The target was a type II toxin-antitoxin system RelE/ParE family toxin.

Target sequence: MAKITIKPQALSQFDEIVKSVIEFTGFETSGIRLQSDIFDKIEQIAFMPLSGRAREDGTRETFVRRYRIVYDYDRQADEVIILAIIHSSRLYPRL

Starting nanobody, numbered sequentially along the chain: QVQLQESGGGLVQAGGSLRLSCAASGNTSRILIMGWYRQAPGKEREFVAGISGRILFYADSVKGRFTISRDNAKNTVYLQMNSLKPEDTAVYYCAALDRIIFEWYWGQGTQVTVSS

A model of the two together, with the target as the first chain:
């Protein structure tokens, strides 16, 4: 399986998303389930780095629930680099 | 519930290396992400590196120079800091994210000073 690195922007996005879901639903269990789903998807990417849809800019994307995970795969290093975790309706690289 | 104890800070010349350690105790099964933030004088605290299972987190400014690792038997994470620059001077805080309440626990901090 590939090594996984998550960029600080993606970590910040993950943090905001999970906090937002907890606040909206009022339940910590909603946050636990979401973080589990996102991390499980990231592990799936590490297992099959080329499984995500190739984007025109050379990055890849896949989805978990309503969220898009944008990543790059460095074949030389066998490393997945998570670039963004954003709501699926948002454009990347809208930074 | 979770206590974090940092060690390994100090004074080092630019280009040198330093290794930070952070031991976690208490209910460590709650920890989703464990790692490091830093705060330089006059700046806000910023993320440096973290680890969650096989998943590694690095700030762009340290990737390739810093390496985070974990010793699961000791519930300890390490930050190996190579090719240190004066800009790396900061108080380094061990941090752990609680997976249940989704809040960060913080250590006391350890000073790292890189002289030119």
């Amino acid at each position: 399986m590939a090594k996984i690195t998550i960029k600080p922007q993606a970590l910040s996005q993950f943090d905001e998303i999970v906090k937002s879901v907890i606040e909206f639903t009022g339940f910590e269990t909603s946050g636990i389930r979401l973080q589990s789903d996102i991390f499980d998807k990231i592990e799936q990417i590490a297992f099959m780095p080329l499984s995500g849809r190739a984007r025109e800019d050379g990055t890849r994307e896949t989805f978990v629930r309503r969220y898009r995970i944008v990543y790059d795969y460095d074949r030389q290093a066998d490393e997945v680099i998570i670039l963004a975790i954003i709501h699926s309706s948002r454009l990347y690289p809208r930074l | 519930q979770v206590q974090l104890q940092e060690s390994g800070g100090g004074l080092v010349q630019a280009g040198g290396s330093l290794r930070l350690s952070c031991a976690a105790s208490g209910n460590t099964s709650r920890i989703l992400i464990m790692g490091w933030y830093r705060q330089a004088p006059g700046k806000e605290r910023e993320f440096v590196a973290g680890i969650s299972g096989r998943i590694l987190f690095y700030a762009d400014s340290v990737k390739g120079r810093f390496t985070i690792s974990r010793d699961n038997a000791k519930n300890t994470v390490y930050l190996q800091m190579n090719s240190l620059k004066p800009e790396d001077t900061a108080v380094y805080y061990c941090a752990a994210l609680d997976r249940i309440i989704f809040e960060w626990y913080w250590g006391q901090g350890t000073q790292v000073t890189v002289s030119s």

Every structure and binding outcome described here was predicted by computation rather than measured.

## Design 1: F57V and F102W

Combining F57V in the binder's CDR2 with F102W in CDR3 gave a predicted gain. Like the phenylalanine before it, W102 lay against the target's helical residues F14, D15, V18, K19, I22 and Q35. It added hydrogen bonds to target D15, including its backbone, plausibly because indole has a donor that phenylalanine lacks. V57 retained contact with target I6 and L11 and added P8, while binder R99 lost its backbone hydrogen bond to target Q35. Neither substitution was tested alone, and both entered the parent sequence.

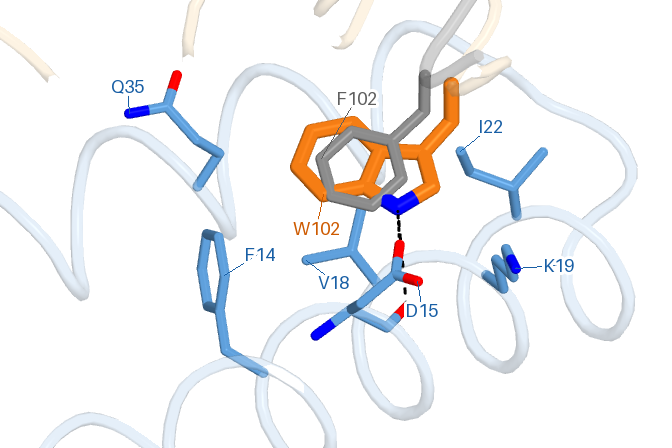
F102W among target F14, D15, V18, K19, I22 and Q35, with the old side chain gray, the new one orange and target residues blue. Dashes in these pictures mark polar contacts in a single prediction; the text counts only contacts that most of the models share.

## Design 2: R54Q

The CDR2 substitution R54Q caused a large predicted loss. Arginine had rested against target M1, hydrogen-bonded to the A2 backbone and formed a salt bridge with E43. Glutamine, shorter and uncharged, only grazed target M1 and I4. Losing those polar interactions probably explained the result, and R54 was retained.

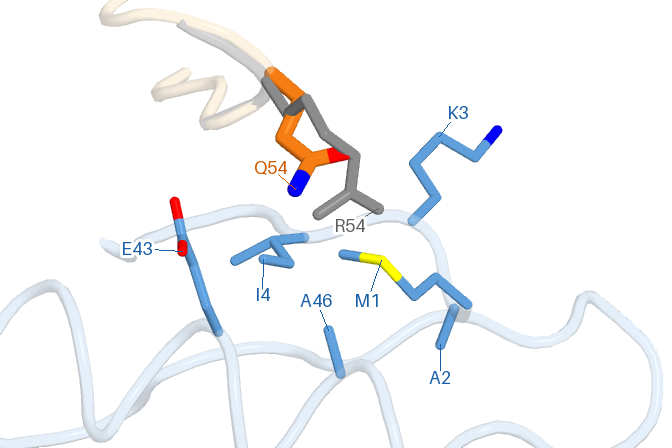
R54Q beside target M1, A2, I4 and E43.

## Design 3: R54K

R54K made a far poorer predicted binder. No reliable pose emerged, so lysine's contacts could not be assigned. Because the positive charge was preserved, the result suggested that arginine's reach and branched guanidinium group mattered for engaging target E43 and A2.

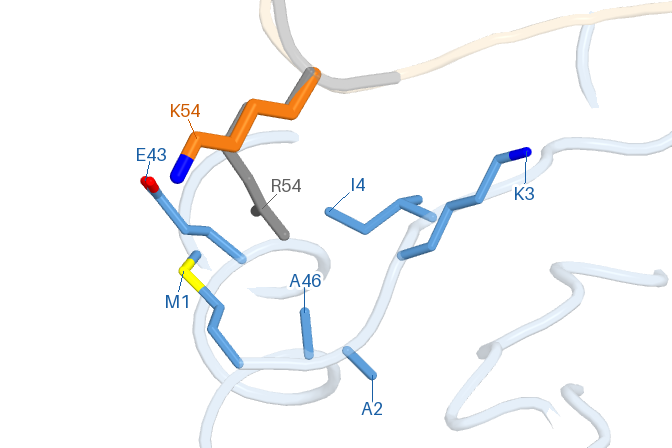
R54K near target M1, A2, I4 and E43.

## Design 4: L56S and W102Q

Pairing L56S in CDR2 with W102Q in CDR3 brought a large predicted loss, and the complex could not be modelled with confidence. In the parent sequence, L56 formed backbone hydrogen bonds with target strand residues I4 and I6. Serine could in principle keep these, whereas glutamine could hardly replace tryptophan's broad surface against the target helices, although the two effects were not separated.

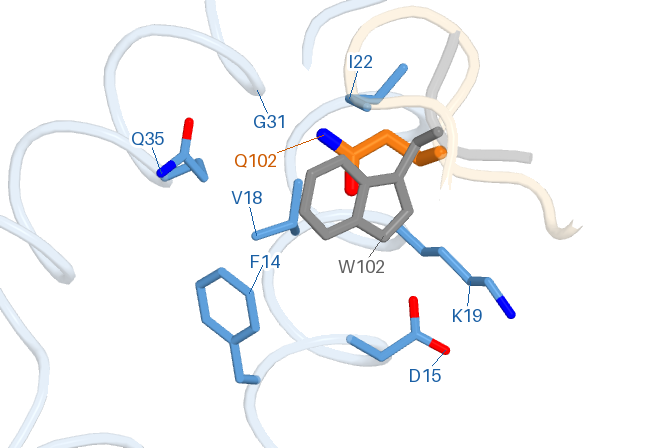
W102Q laid onto the earlier design's pose, with target F14, D15, V18, K19, I22 and Q35.

## Design 5: I101T and W102F

With I101T and W102F in CDR3, the nanobody was a much poorer predicted binder. I101 had leaned on target E28, whereas threonine only brushed E28 and I22. F102 still met target F14, D15, V18 and K19, but lost I22, Q35 and the hydrogen bonds to D15. New contacts from binder I55 to target I42 and binder I100 to target E28 apparently did not compensate.

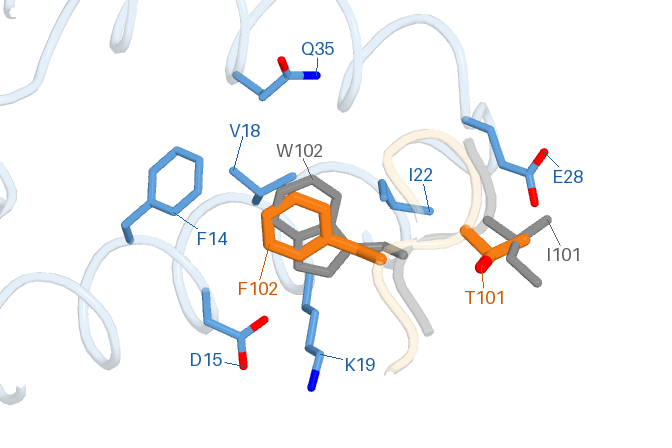
W102F and I101T with target F14, D15, V18, I22, E28 and Q35.

## Design 6: V57L and I101K

A large predicted loss followed V57L in CDR2 and I101K in CDR3. Leucine added bulk where valine had met target I6, P8 and L11, and lysine replaced the nonpolar side chain lying against target E28. Opposite charges might have seemed attractive there, but without a dependable pose neither a salt bridge nor the cause of the loss could be established.

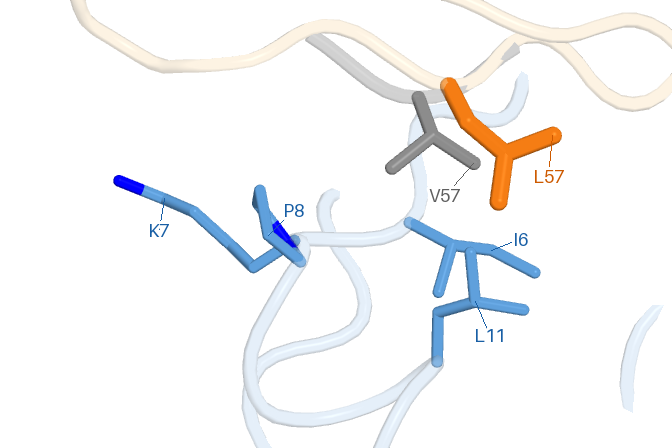
V57L beside target I6, K7, P8 and L11.

## Design 7: L32W and I55L

L32W in CDR1, together with I55L in CDR2, yielded a far poorer predicted binder whose placement was uncertain. L32 had contacted target F14, Q35 and F39, while I55 met target I4, I6 and the same F39. Tryptophan may have crowded this largely hydrophobic patch, or leucine's different branching may have fitted it less well.

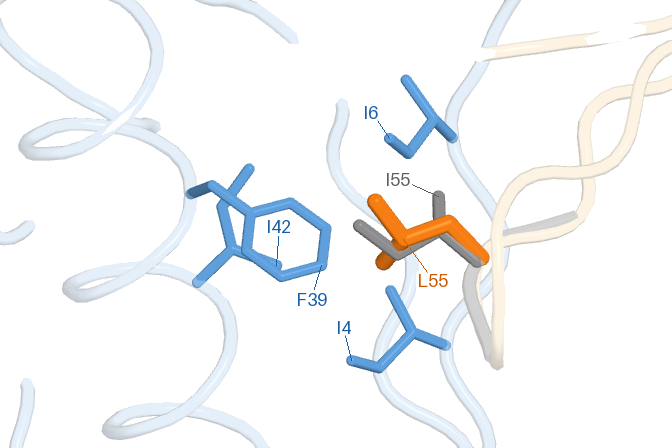
I55L with target I4, I6, F39 and I42.

## Design 8: I55V and L56Q

The adjacent CDR2 substitutions I55V and L56Q produced a large predicted loss and no trustworthy pose. Valine offered less nonpolar surface to target I4, I6 and F39, and glutamine placed a polar side chain on the residue whose backbone paired with the target strand. Either could have contributed.

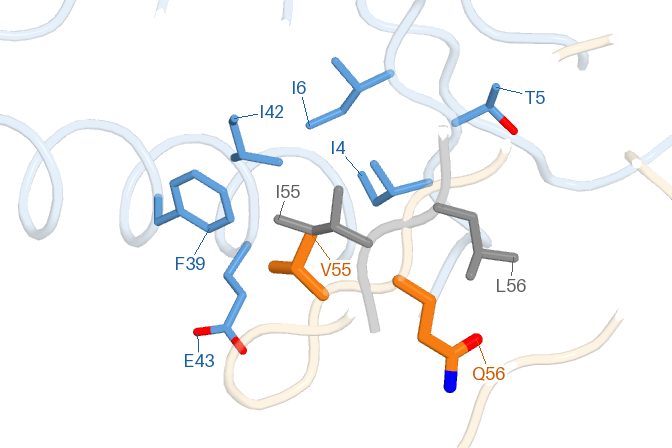
I55V and L56Q near target I4, T5, I6 and F39.

## Design 9: I100H

Introducing I100H into CDR3 made a much poorer predicted binder. Histidine kept isoleucine's contact with target I32, but binder L32 lost target Q35 and binder I101 lost target E28. Meanwhile, binder I55 reached target I42, and binder R99 regained its backbone hydrogen bond to Q35. These mixed changes did not readily explain the size of the loss, though a polar ring may have suited I32 less than an aliphatic chain did.

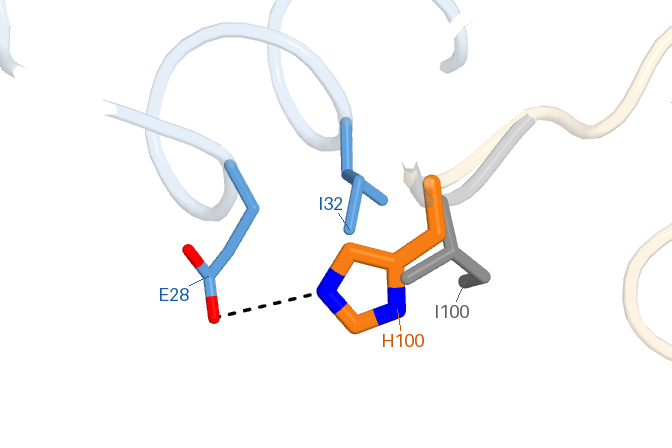
I100H beside target E28 and I32.

## Design 10: I55W and L56N

I55W and L56N in CDR2 led to a large predicted loss, leaving the binding mode unresolved. Tryptophan may have been too bulky for isoleucine's place among target I4, I6 and F39. Alternatively, asparagine, which favors extended strands less than leucine does, may have disturbed the backbone pairing.

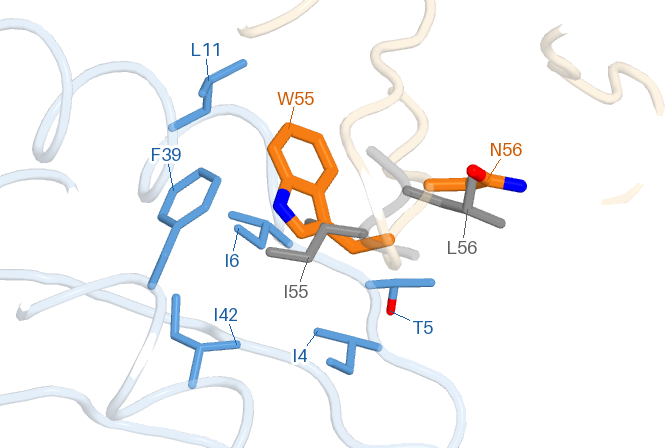
I55W and L56N laid onto the earlier design's pose, with target I4, T5, I6, F39 and I42.

## Design 11: V57E

On its own, V57E in CDR2 gave a far poorer predicted binder that could not be placed reliably. Valine had sat against target I6, P8 and L11. These nonpolar side chains offered nothing to offset the cost of burying a carboxylate, which was a likely reason for the loss.

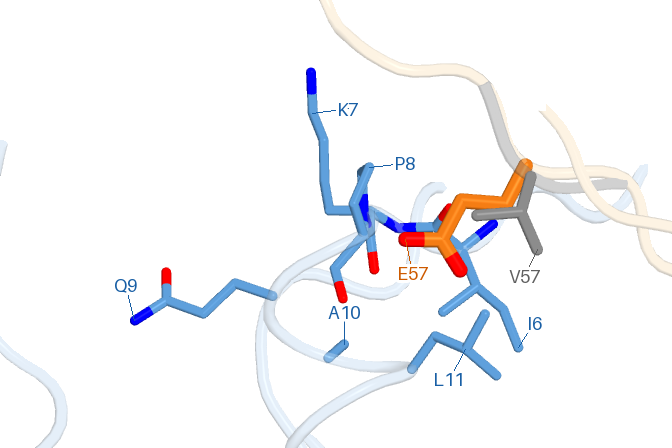
V57E laid onto the earlier design's pose, near target I6, K7, P8 and L11.

## Design 12: I55F

The single CDR2 substitution I55F produced a predicted gain. Phenylalanine preserved isoleucine's contacts with target I4, I6 and F39 and extended to I42 and E43. Its longer, flat side chain appeared to fill the space between the target's strand and helix more completely. F55 joined V57 and W102 in the parent sequence.

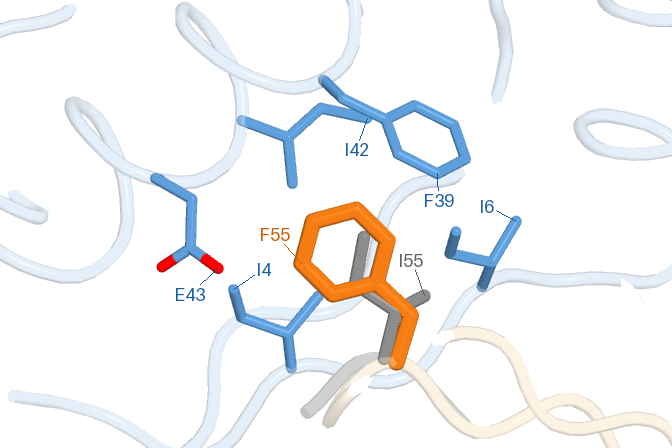
I55F among target I4, I6, F39, I42 and E43.

## Design 13: V57F and I100R

V57F in CDR2 and I100R in CDR3 together caused a large predicted loss, with no credible pose. Phenylalanine had already been accommodated against target I6 and L11 in the starting nanobody. Suspicion therefore fell more on arginine, which brought a charge to the hydrophobic contact with target I32, but neither substitution was isolated.

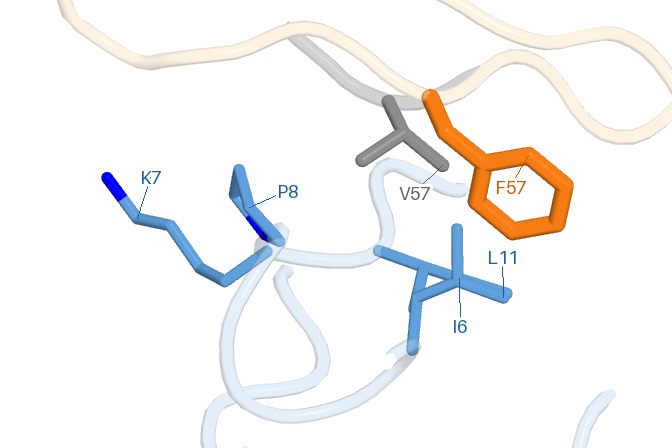
V57F beside target I6, K7, P8 and L11.

## Design 14: L32F and I101T

The design carrying L32F in CDR1 and I101T in CDR3 was a much poorer predicted binder. F32 met target F14, Q35 and F39 as leucine had, while T101 scarcely reached target E28. Elsewhere in the binder, S52 lost target F39, I33 gained target L11, and the R99 backbone bonded to target Q35. Both designs containing I101T fared badly, which hinted that isoleucine mattered, although each carried a second substitution.

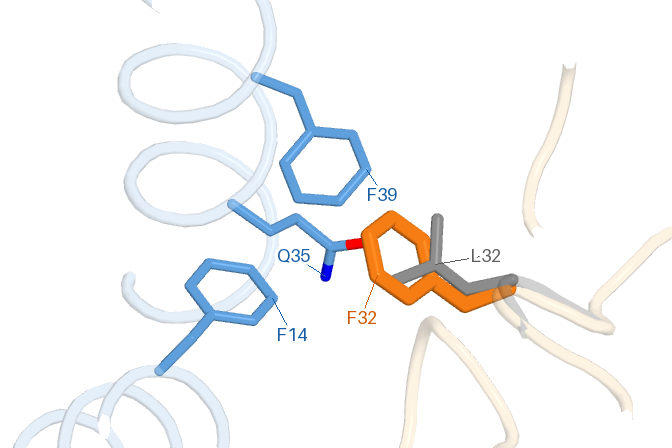
L32F with target F14, Q35 and F39.

## Design 15: L32G

L32G in CDR1 resulted in a large predicted loss and an undetermined pose. Glycine removed the side chain that had lain against target F14, Q35 and F39. This probably left a gap beside the aromatic rings and may also have loosened the loop.

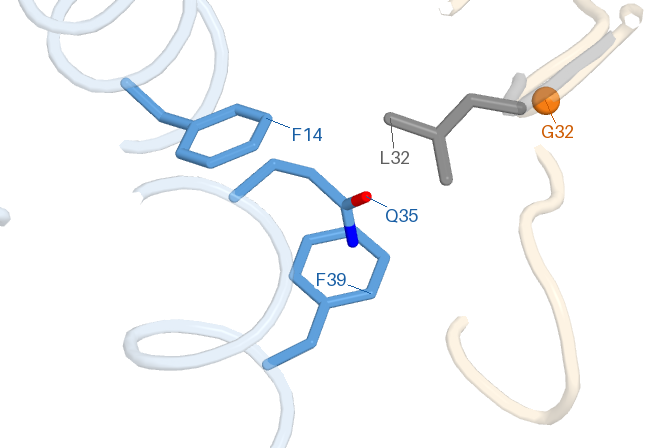
L32G laid onto the earlier design's pose, with target F14, Q35 and F39.

## Design 16: L56I

L56I in CDR2 made a poorer predicted binder. Leucine's backbone had hydrogen-bonded to those of target I4 and I6, whereas isoleucine kept only the pairing with I6. Branching closer to the main chain may have shifted the strand, so that side-chain shape mattered even for a backbone contact. L56 stayed in the parent sequence.

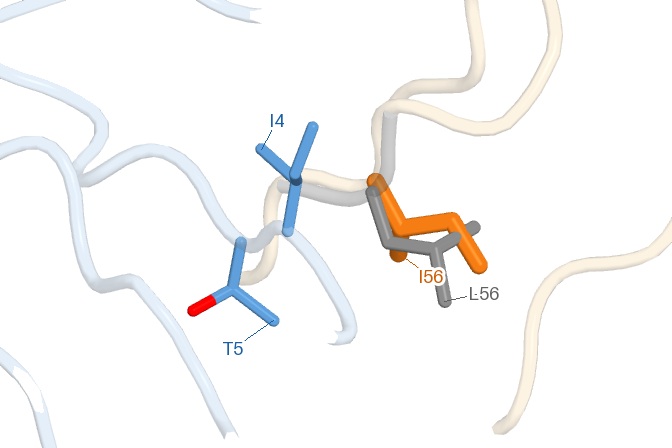
L56I beside target I4 and T5.

## Design 17: V57F and Y58M

Combining V57F and Y58M in CDR2 gave a large predicted gain. Y58 had only skimmed target I6 and P8, whereas M58 formed a backbone hydrogen bond with I6, extending the strand pairing. F57 kept valine's contacts with target I6 and L11 but not P8, and binder S52 lost target F39. Flexible methionine may have let the backbone approach more closely, though the credit could not be divided. Both substitutions were kept.

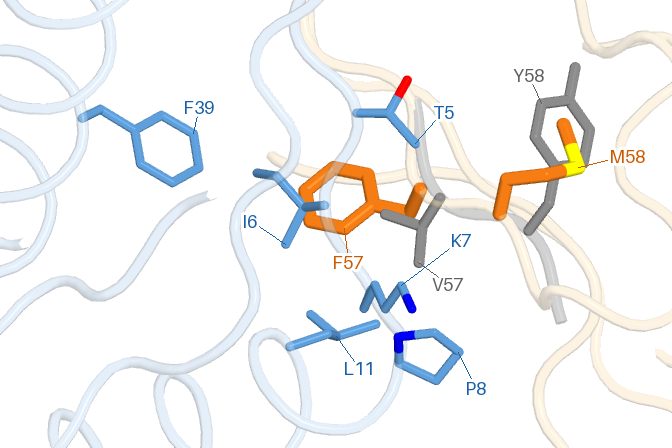
V57F and Y58M with target T5, I6, K7, P8, L11 and F39.

## The final design and the target's preferences

Design 17 was the best overall and a far better predicted binder than the starting nanobody. It differed by I55F, Y58M and F102W, position 57 having returned to phenylalanine.

Final sequence: QVQLQESGGGLVQAGGSLRLSCAASGNTSRILIMGWYRQAPGKEREFVAGISGRFLFMADSVKGRFTISRDNAKNTVYLQMNSLKPEDTAVYYCAALDRIIWEWYWGQGTQVTVSS

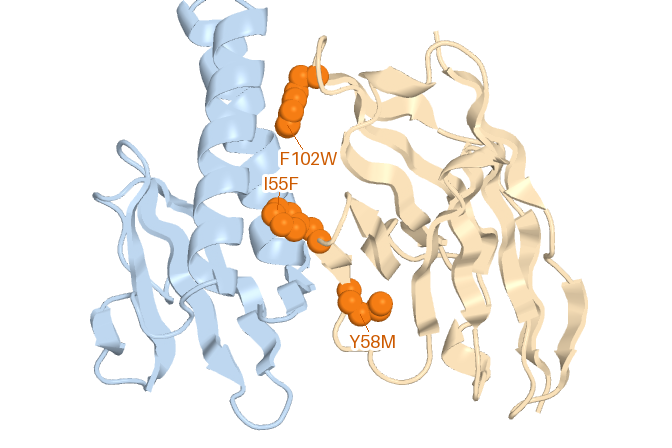
The final complex, with the target pale blue, the binder pale orange and side chains that differ from the start as orange spheres.

The predictions favored a CDR2 that paired with the target strand at I4 and I6 through the backbones of L56 and M58. Around this pairing, they favored phenylalanine at binder position 55 to span strand and helix, a nonpolar residue at 57 against target I6 and L11, and arginine at 54 for the salt bridge with target E43. In the unvaried framework, F47 covered target P8 and L11, while D60 and K63 formed salt bridges with target K7 and E79, respectively.

Against the helices, the favored binder had leucine at 32, isoleucines at 100 and 101, and tryptophan at 102, whose broad ring combined packing with hydrogen bonding to target D15, a partner it shared with binder W104. The predictions argued against glutamine or lysine at 54, a negative charge at 57, isoleucine at 56, glycine at 32 and histidine at 100. Aromatic residues at 32, tryptophan at 55, arginine at 100 and polar residues at 56 or 101 also appeared unfavorable, though only on the evidence of paired substitutions.